# Substitutions in a minibinder against a bacterial MmcQ-like protein

The target was an MmcQ-like protein from bacteria.

Target sequence: MLQQEIEDYLDLFPEAESGYPFGPEARVYKVLGKMFALLAIHRGELSMTVKGTPADNELLVSQFKGIIPGYHMNKQHWVTVSLESDVNDGMIRDLAAQSYKLVVSTLPKAQQKRLQLLGA

Starting binder sequence: SEKAKKKVMKKVMKILEKVKGKVLSEKDMEELAEKIAEALSALGVSVKKAKKVVLDFIREIKAAGENIAVYMAVYIQGLLDTNEYEDMTPNSQ

Structure prediction before any mutation:
Amino acid sequence: MLQQEIEDYLDLFPEAESGYPFGPEARVYKVLGKMFALLAIHRGELSMTVKGTPADNELLVSQFKGIIPGYHMNKQHWVTVSLESDVNDGMIRDLAAQSYKLVVSTLPKAQQKRLQLLGA
Amino acid sequence: SEKAKKKVMKKVMKILEKVKGKVLSEKDMEELAEKIAEALSALGVSVKKAKKVVLDFIREIKAAGENIAVYMAVYIQGLLDTNEYEDMTPNSQ
């Protein structure tokens, strides 16, 4: 999956904001102040770090060479997905969407309702 | 509270700015871990336990040859956003 393709997809999520708050090595994607995705180079490959349930993450890591426990992140709640390995584009998009939904579900109910009105 | 987390994150960012672009010795990494752990103590974590976890993470980043200031900031932001600091509480194993 090309860098521009994943960046365009992540930008489409309601209230998604991104930047390099800590330096150029990592592009951080947030929804209402909460991180839901990170784009960085890991071992020469463009990689996306996203949140998932510990059970789903364990399974993903076991099934894909291109998925490892969250690199420099909590190893139970995050996975790092290579965009240049054995994970197809549709699955990369689904994992980003699942991370966004999971992070949104942790927000106060008023903020969740606001995002629903915006198409979340 | 979210206000307390913002204060902790601001303090952590100030600490990390002082080491930006520096090559850190083992002593420097231990001192960095202590300062970050002290900042995190505002959230009710044990300084001793927080230092151990943070220091292990600093060592991982350095061993990978990556920017300690950037990746520690990412880690702490994720930690605060997920409330996943149970390993640092007095009741942790």
């Amino acid at each position: 999956m090309l860098q521009q393709e994943i960046e365009d997809y992540l930008d489409l999520f309601p209230e998604a904001e991104s930047g390099y708050p800590f330096g150029p090595e990592a592009r951080v994607y947030k929804v209402l102040g909460k991180m839901f995705a990170l784009l960085a180079i890991h071992r020469g490959e463009l990689s996306m770090t996203v949140k998932g349930t510990p059970a789903d993450n364990e399974l993903l890591v076991s099934q894909f060479k291109g998925i490892i426990p969250g690199y420099h992140m909590n190893k139970q709640h995050w996975v790092t997905v290579s965009l240049e390995s054995d994970v197809n584009d549709g699955m990369i998009r689904d994992l980003a969407a699942q991370s966004y939904k999971l992070v949104v579900s942790t927000l106060p109910k008023a903020q969740q309702k606001r995002l629903q009105l915006l198409g979340a | 509270s979210e206000k307390a987390k913002k204060k902790v994150m601001k303090k952590v960012m100030k600490i990390l700015e002082k080491v930006k672009g520096k090559v850190l010795s083992e002593k420097d990494m231990e001192e960095l871990a202590e300062k970050i752990a002290e900042a995190l103590s505002a959230l009710g974590v044990s300084v001793k336990k927080a230092k151990k976890v943070v220091l292990d993470f600093i060592r991982e980043i350095k061993a990978a040859g990556e920017n300690i200031a950037v990746y520690m900031a990412v880690y702490i932001q994720g930690l605060l956003d997920t409330n996943e600091y149970e390993d640092m509480t007095p009741n942790s194993q």

All structures and binding outcomes described here were computed predictions, not measurements.

Trial 1. With binder glutamate 66 changed to phenylalanine and asparagine 67 to glutamate, the target was predicted to be engaged far worse than by the starting design, the initial reference. In this binder loop, Glu66 had hydrogen-bonded to target Tyr71 and His72, and Asn67 to target Glu25. The variant could not be placed reliably. Lost hydrogen bonds or repulsion from Glu25 may have been responsible.

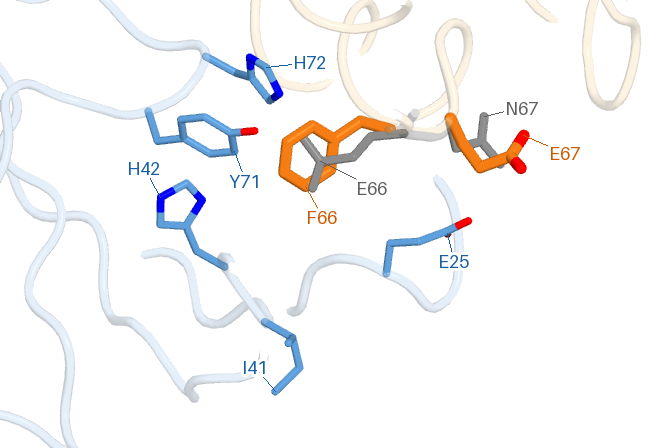
Glutamate 66 to phenylalanine and asparagine 67 to glutamate, overlaid on the reference pose, with old side chains gray, new ones orange, and target residues including Glu25, Tyr71 and His72 blue. In every panel, a dashed line is a polar contact in that particular model; the discussion ignores those that don't recur across predictions.

Trial 2. Introduced into the reference, isoleucine 61 to lysine and alanine 64 to leucine produced a large loss in predicted binding. In helix 3, Ile61 had rested against target His72. Both new side chains met target Tyr71, but binder Phe57 and Glu66 lost contacts with His72. Lys61 also lay near target Lys75, suggesting a cost from charge repulsion.

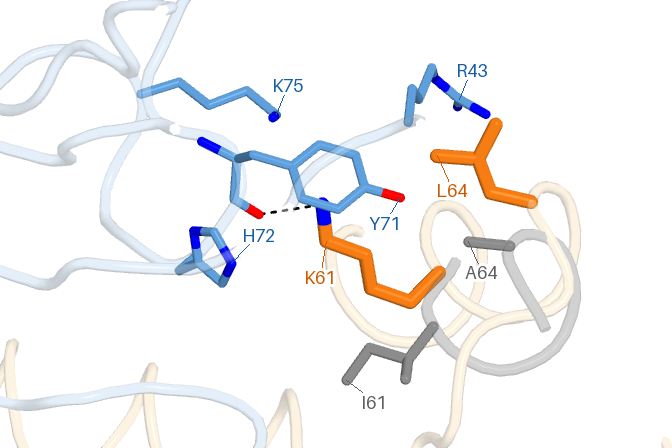
Isoleucine 61 to lysine and alanine 64 to leucine, with target Tyr71, His72 and Lys75.

Trial 3. The variant combining phenylalanine 57 to leucine with tyrosine 75 to alanine was judged about equal to the reference in predicted binding and was not kept. Leu57 still touched target His72 and also reached target Met73, which the shortened residue 75 in helix 4 now only grazed. One change may have offset the other.

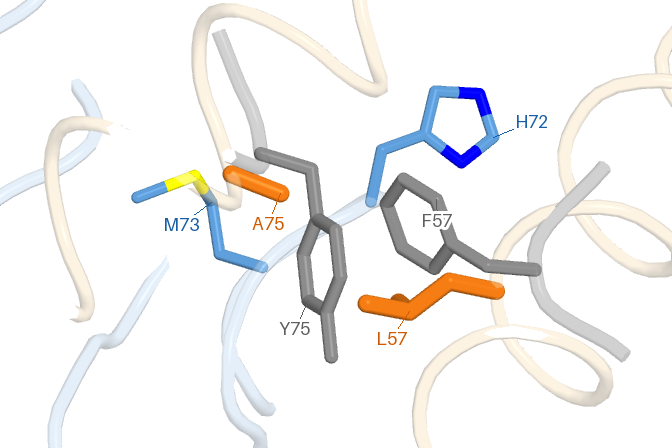
Phenylalanine 57 to leucine and tyrosine 75 to alanine, with target His72 and Met73.

Trial 4. Changing binder tyrosine 71 to tryptophan and aspartate 81 to glutamate seemed to hurt modelled binding. Trp71 stayed against target His72 but exchanged target Glu25 for Ala26, Leu38 and Ala40. Glu81, further along helix 4, preserved the aspartate's contact with target Lys34 and its hydrogen bond to the target Met35 backbone. These contacts did not readily explain the decline.

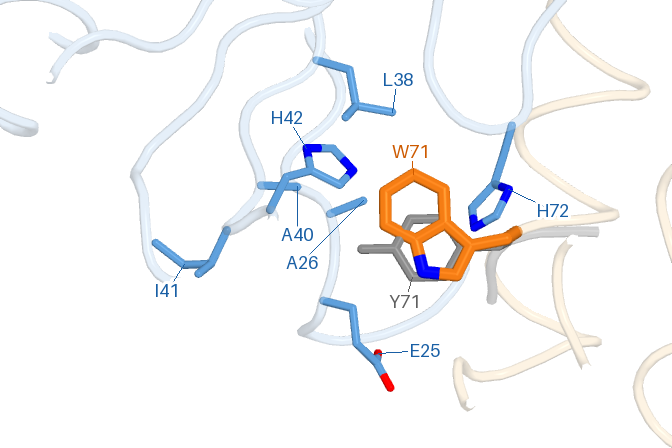
Tyrosine 71 to tryptophan, with target Glu25, Ala26, Leu38, Ala40 and His72.

Trial 5. Phenylalanine 57 to serine with glutamate 60 to asparagine was expected to come out roughly level with the reference, which stayed in place. Both positions gave up packing against target His72, and Glu60's salt bridge to target Lys75 disappeared. Binder Ala64 settled against target Tyr71, but why so much loss was tolerated remained unclear.

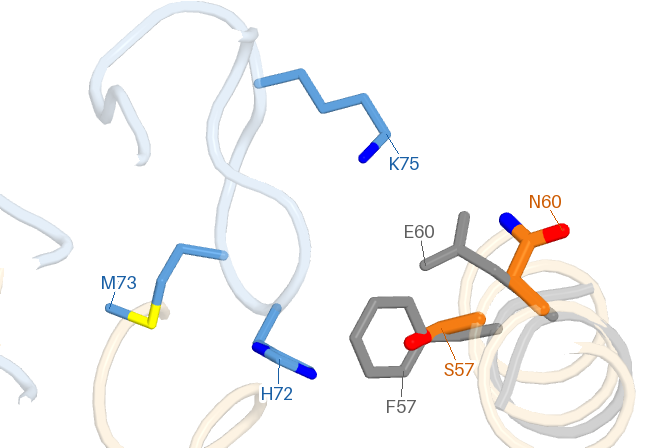
Phenylalanine 57 to serine and glutamate 60 to asparagine, with target His72, Met73 and Lys75.

Trial 6. Predicted affinity for phenylalanine 57 to lysine with aspartate 81 to threonine was severely compromised, and no dependable complex emerged. Position 57 had tolerated leucine and serine in other pairings, so suspicion fell on losing Asp81's bond to the target Met35 backbone. A positive charge beside target His72 could also have contributed.

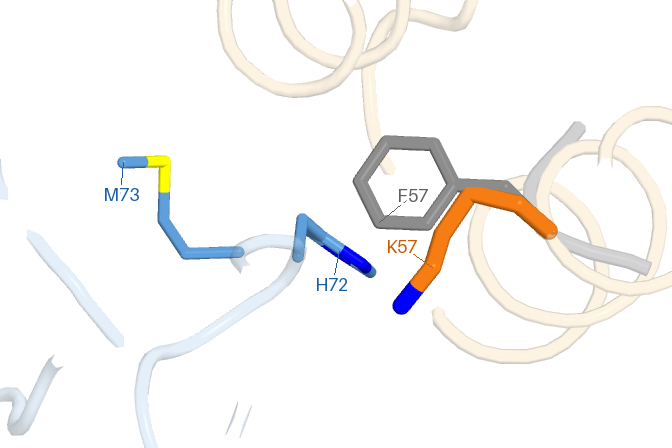
Phenylalanine 57 to lysine, with target His72 and Met73.

Trial 7. With phenylalanine 57 changed to methionine and glutamate 84 to threonine, the target was predicted to be engaged better, and this variant became the reference. Met57 kept the contact with target His72 and added target Met73, which binder Val74 now also touched. Thr84 in helix 5 lay against target His77, as the glutamate had. Flexible methionine may have fitted this patch better than a rigid ring, although neither substitution was tried alone.

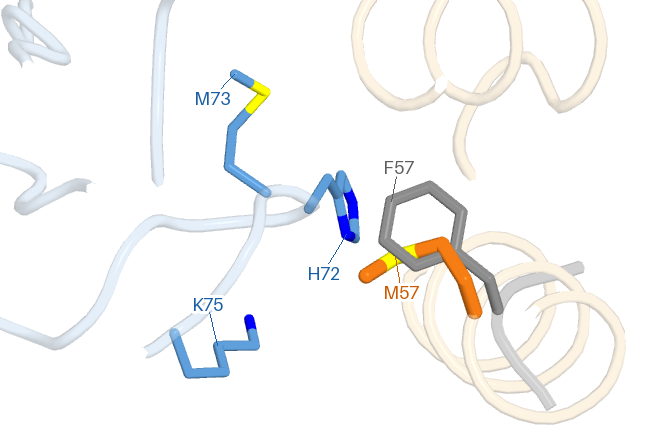
Phenylalanine 57 to methionine, with target His72, Met73 and Lys75.

Trial 8. Serine 46 to aspartate and glutamate 66 to lysine, introduced together, produced a steep drop in computed binding. Ser46 sat in a loop without lasting target contact, so reversing the charge at 66, beside target Tyr71 and His72, seemed the likelier cause. The modelled complex was too uncertain to confirm this.

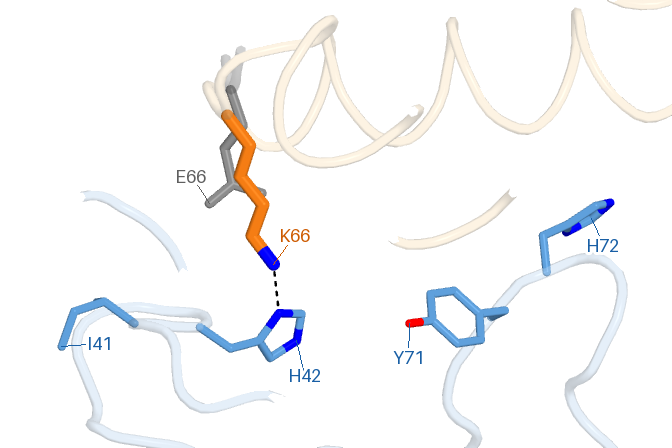
Glutamate 66 to lysine, with target Tyr71 and His72.

Trial 9. The glutamate 66 to serine variant was judged better in predicted binding and became the reference. Ser66 retained a hydrogen bond to target His72 while giving up the contacts with target Tyr71. The loop appeared to prefer a small polar group, consistent with the poor showing of the pairs containing phenylalanine or lysine here.

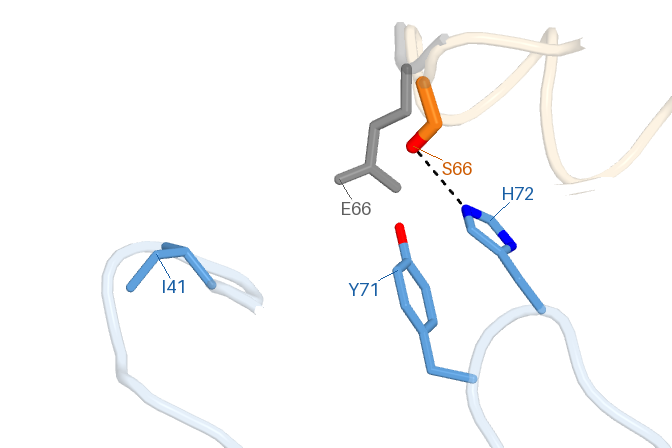
Glutamate 66 to serine, with target Ile41, Tyr71 and His72.

Trial 10. Glutamine 77 to threonine with aspartate 81 to histidine seemed to hurt predicted binding badly. Residue 77 still touched target Phe22, but His81 hydrogen-bonded to the target backbone at Gly33 instead of Met35. Binder Asn67 lost target Glu25 and binder Val70 lost target Phe22, suggesting a disturbance along the length of helix 4.

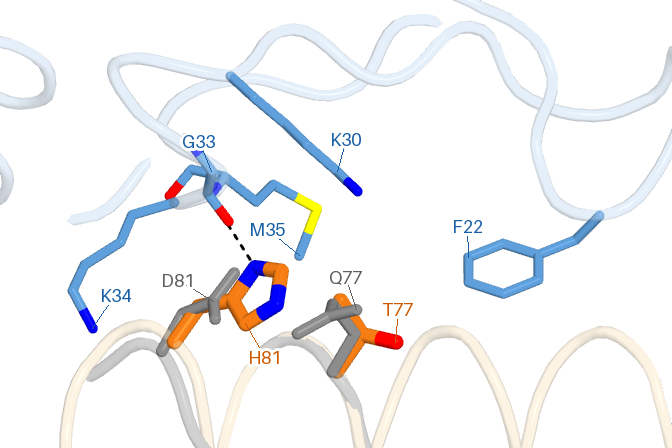
Glutamine 77 to threonine and aspartate 81 to histidine, with target Phe22, Gly33, Lys34 and Met35.

Trial 11. Valine 70 to serine with aspartate 81 to tyrosine was expected to fall far behind the reference. No trustworthy placement was obtained. Serine probably offered less surface to target Phe22 and Glu25, and tyrosine may have been too bulky beside target Lys34 and Met35, but the effects could not be separated.

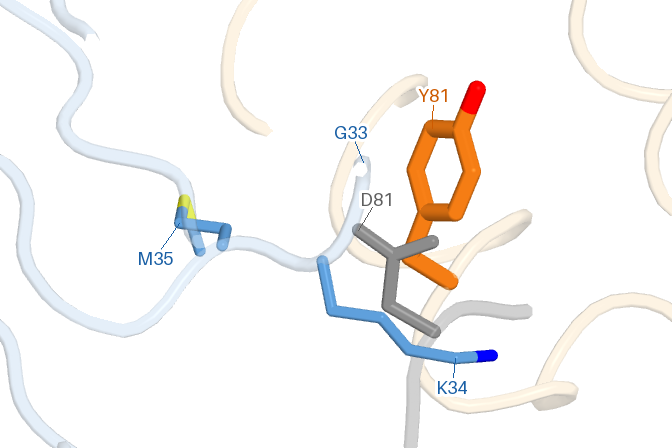
Aspartate 81 to tyrosine, with target Gly33, Lys34 and Met35.

Trial 12. Computed affinity for aspartate 81 to valine alone was heavily compromised. The valine side chain could not hydrogen-bond to the target Met35 backbone and only brushed the target. The binder shifted, its Met9 and Val74 leaving target Phe22 and its Tyr71 leaving target Glu25. Asp81 thus appeared to anchor the pose, consistent with the decline of every variant that replaced it.

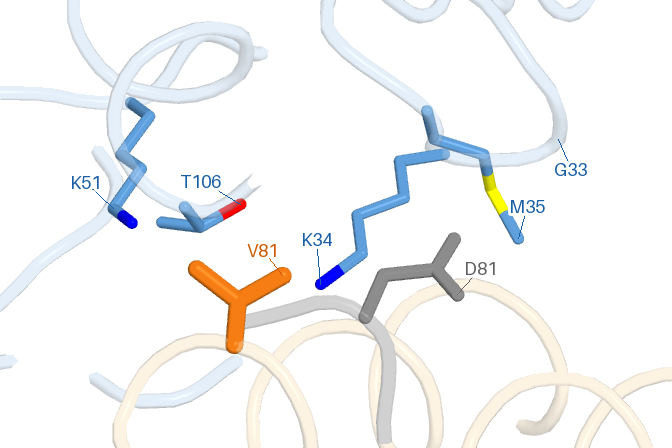
Aspartate 81 to valine, with target Lys34, Met35, Lys51 and Thr106.

Trial 13. With binder valine 70 changed to isoleucine and alanine 73 to methionine, modelled engagement was worse than with the reference. The larger side chains kept their contacts and reached target Gly23 and Pro21, respectively. However, helix 1 now met target Phe22 through Leu16, Glu17 and Lys20 and no longer through Met9. Binder Met57 lost target Met73, and binder Glu60 lost its bond to the target His72 backbone. Added bulk at one patch may have loosened the other.

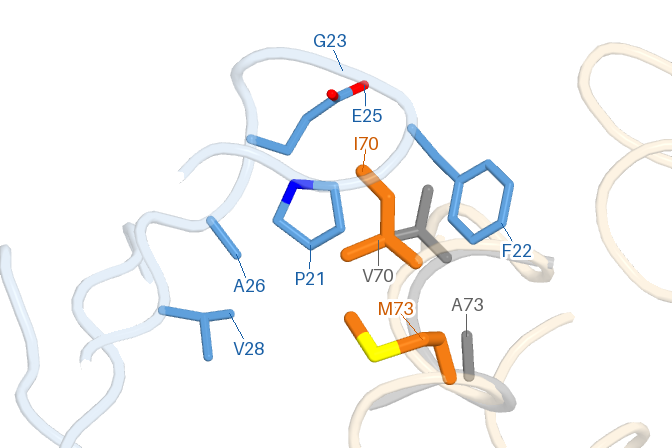
Valine 70 to isoleucine and alanine 73 to methionine, with target Pro21, Phe22, Gly23 and Glu25.

Trial 14. Introduced alone, glutamate 60 to phenylalanine produced a large loss in predicted binding and left the binder's position unresolved. Glu60 had hydrogen-bonded to target His72 and paired with target Lys75. Since the Asn60 variant in trial 5 had managed without those bonds, the bulky nonpolar ring was perhaps the greater problem.

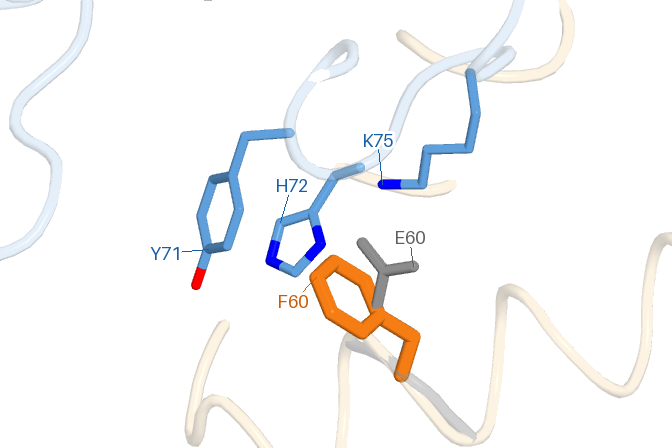
Glutamate 60 to phenylalanine, overlaid on the reference pose, with target Tyr71, His72 and Lys75.

Trial 15. The variant with valine 74 to isoleucine and threonine 84 back to glutamate was judged better in computed binding and became the reference. Ile74 met the same target residues as valine (Phe22, Met35, Leu38 and Met73), possibly filling that hydrophobic space more fully. Glu84 kept target His77, touched Asn74, formed a salt bridge with Lys51 and hydrogen-bonded to Trp78. Binder Asp81 and Thr82 gained hydrogen bonds to target Lys34 and Lys51, respectively. Either substitution, or both, could have produced the gain.

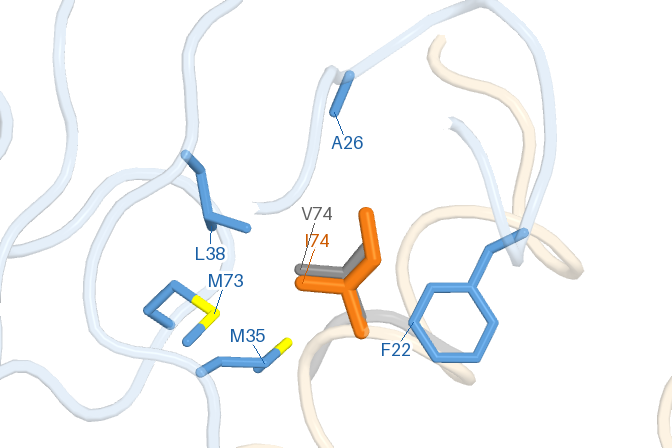
Valine 74 to isoleucine, with target Phe22, Met35, Leu38 and Met73.

Trial 16. Binder tyrosine 71 to methionine with alanine 73 to threonine seemed to hurt predicted binding greatly. No reliable structure was available to explain it. Removing the ring that had lain against target Glu25 and His72, or crowding target Phe22 with a branched side chain, were both plausible causes.

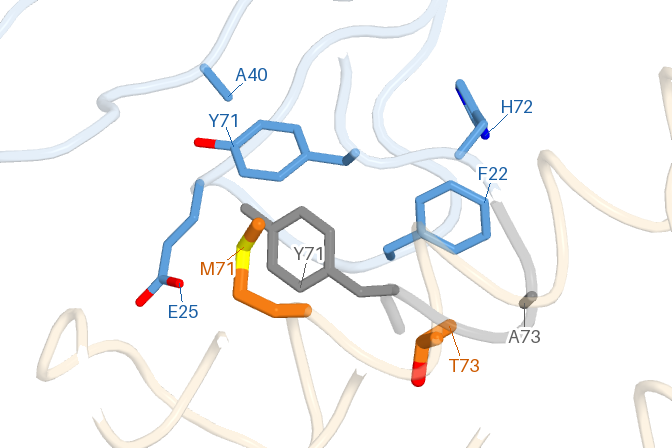
Tyrosine 71 to methionine and alanine 73 to threonine, with target Phe22, Glu25 and His72.

The best design was that of trial 15, with a confidently modelled interface and far better predicted binding than the start. It carried phenylalanine 57 to methionine, glutamate 66 to serine and valine 74 to isoleucine.

Final binder sequence: SEKAKKKVMKKVMKILEKVKGKVLSEKDMEELAEKIAEALSALGVSVKKAKKVVLDMIREIKAAGSNIAVYMAIYIQGLLDTNEYEDMTPNSQ

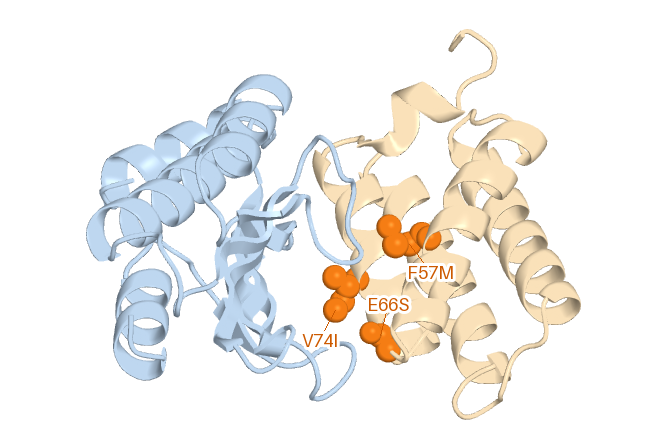
The final complex, with the target pale blue, the binder pale orange and side chains differing from the start as orange spheres.

The predictions favored a binder with a closely fitted hydrophobic center: Ile74 against target Phe22, Met35, Leu38 and Met73, with binder Met9, Met13 and the compact Val70 and Ala73 around Phe22. Around target His72 they favored nonpolar Met57 and Ile61, aromatic Tyr71, polar Glu60 and small Ser66. Binder Asp81 held the target Met35 backbone, and Glu84 paired with target Lys51. Single substitutions gave the clearest guidance, which was to keep aspartate at 81, prefer serine to glutamate at 66 and avoid phenylalanine at 60. Paired substitutions argued less directly against lysine at 57, 61 or 66, against replacing binder Tyr71 and against extra bulk at 70 and 73.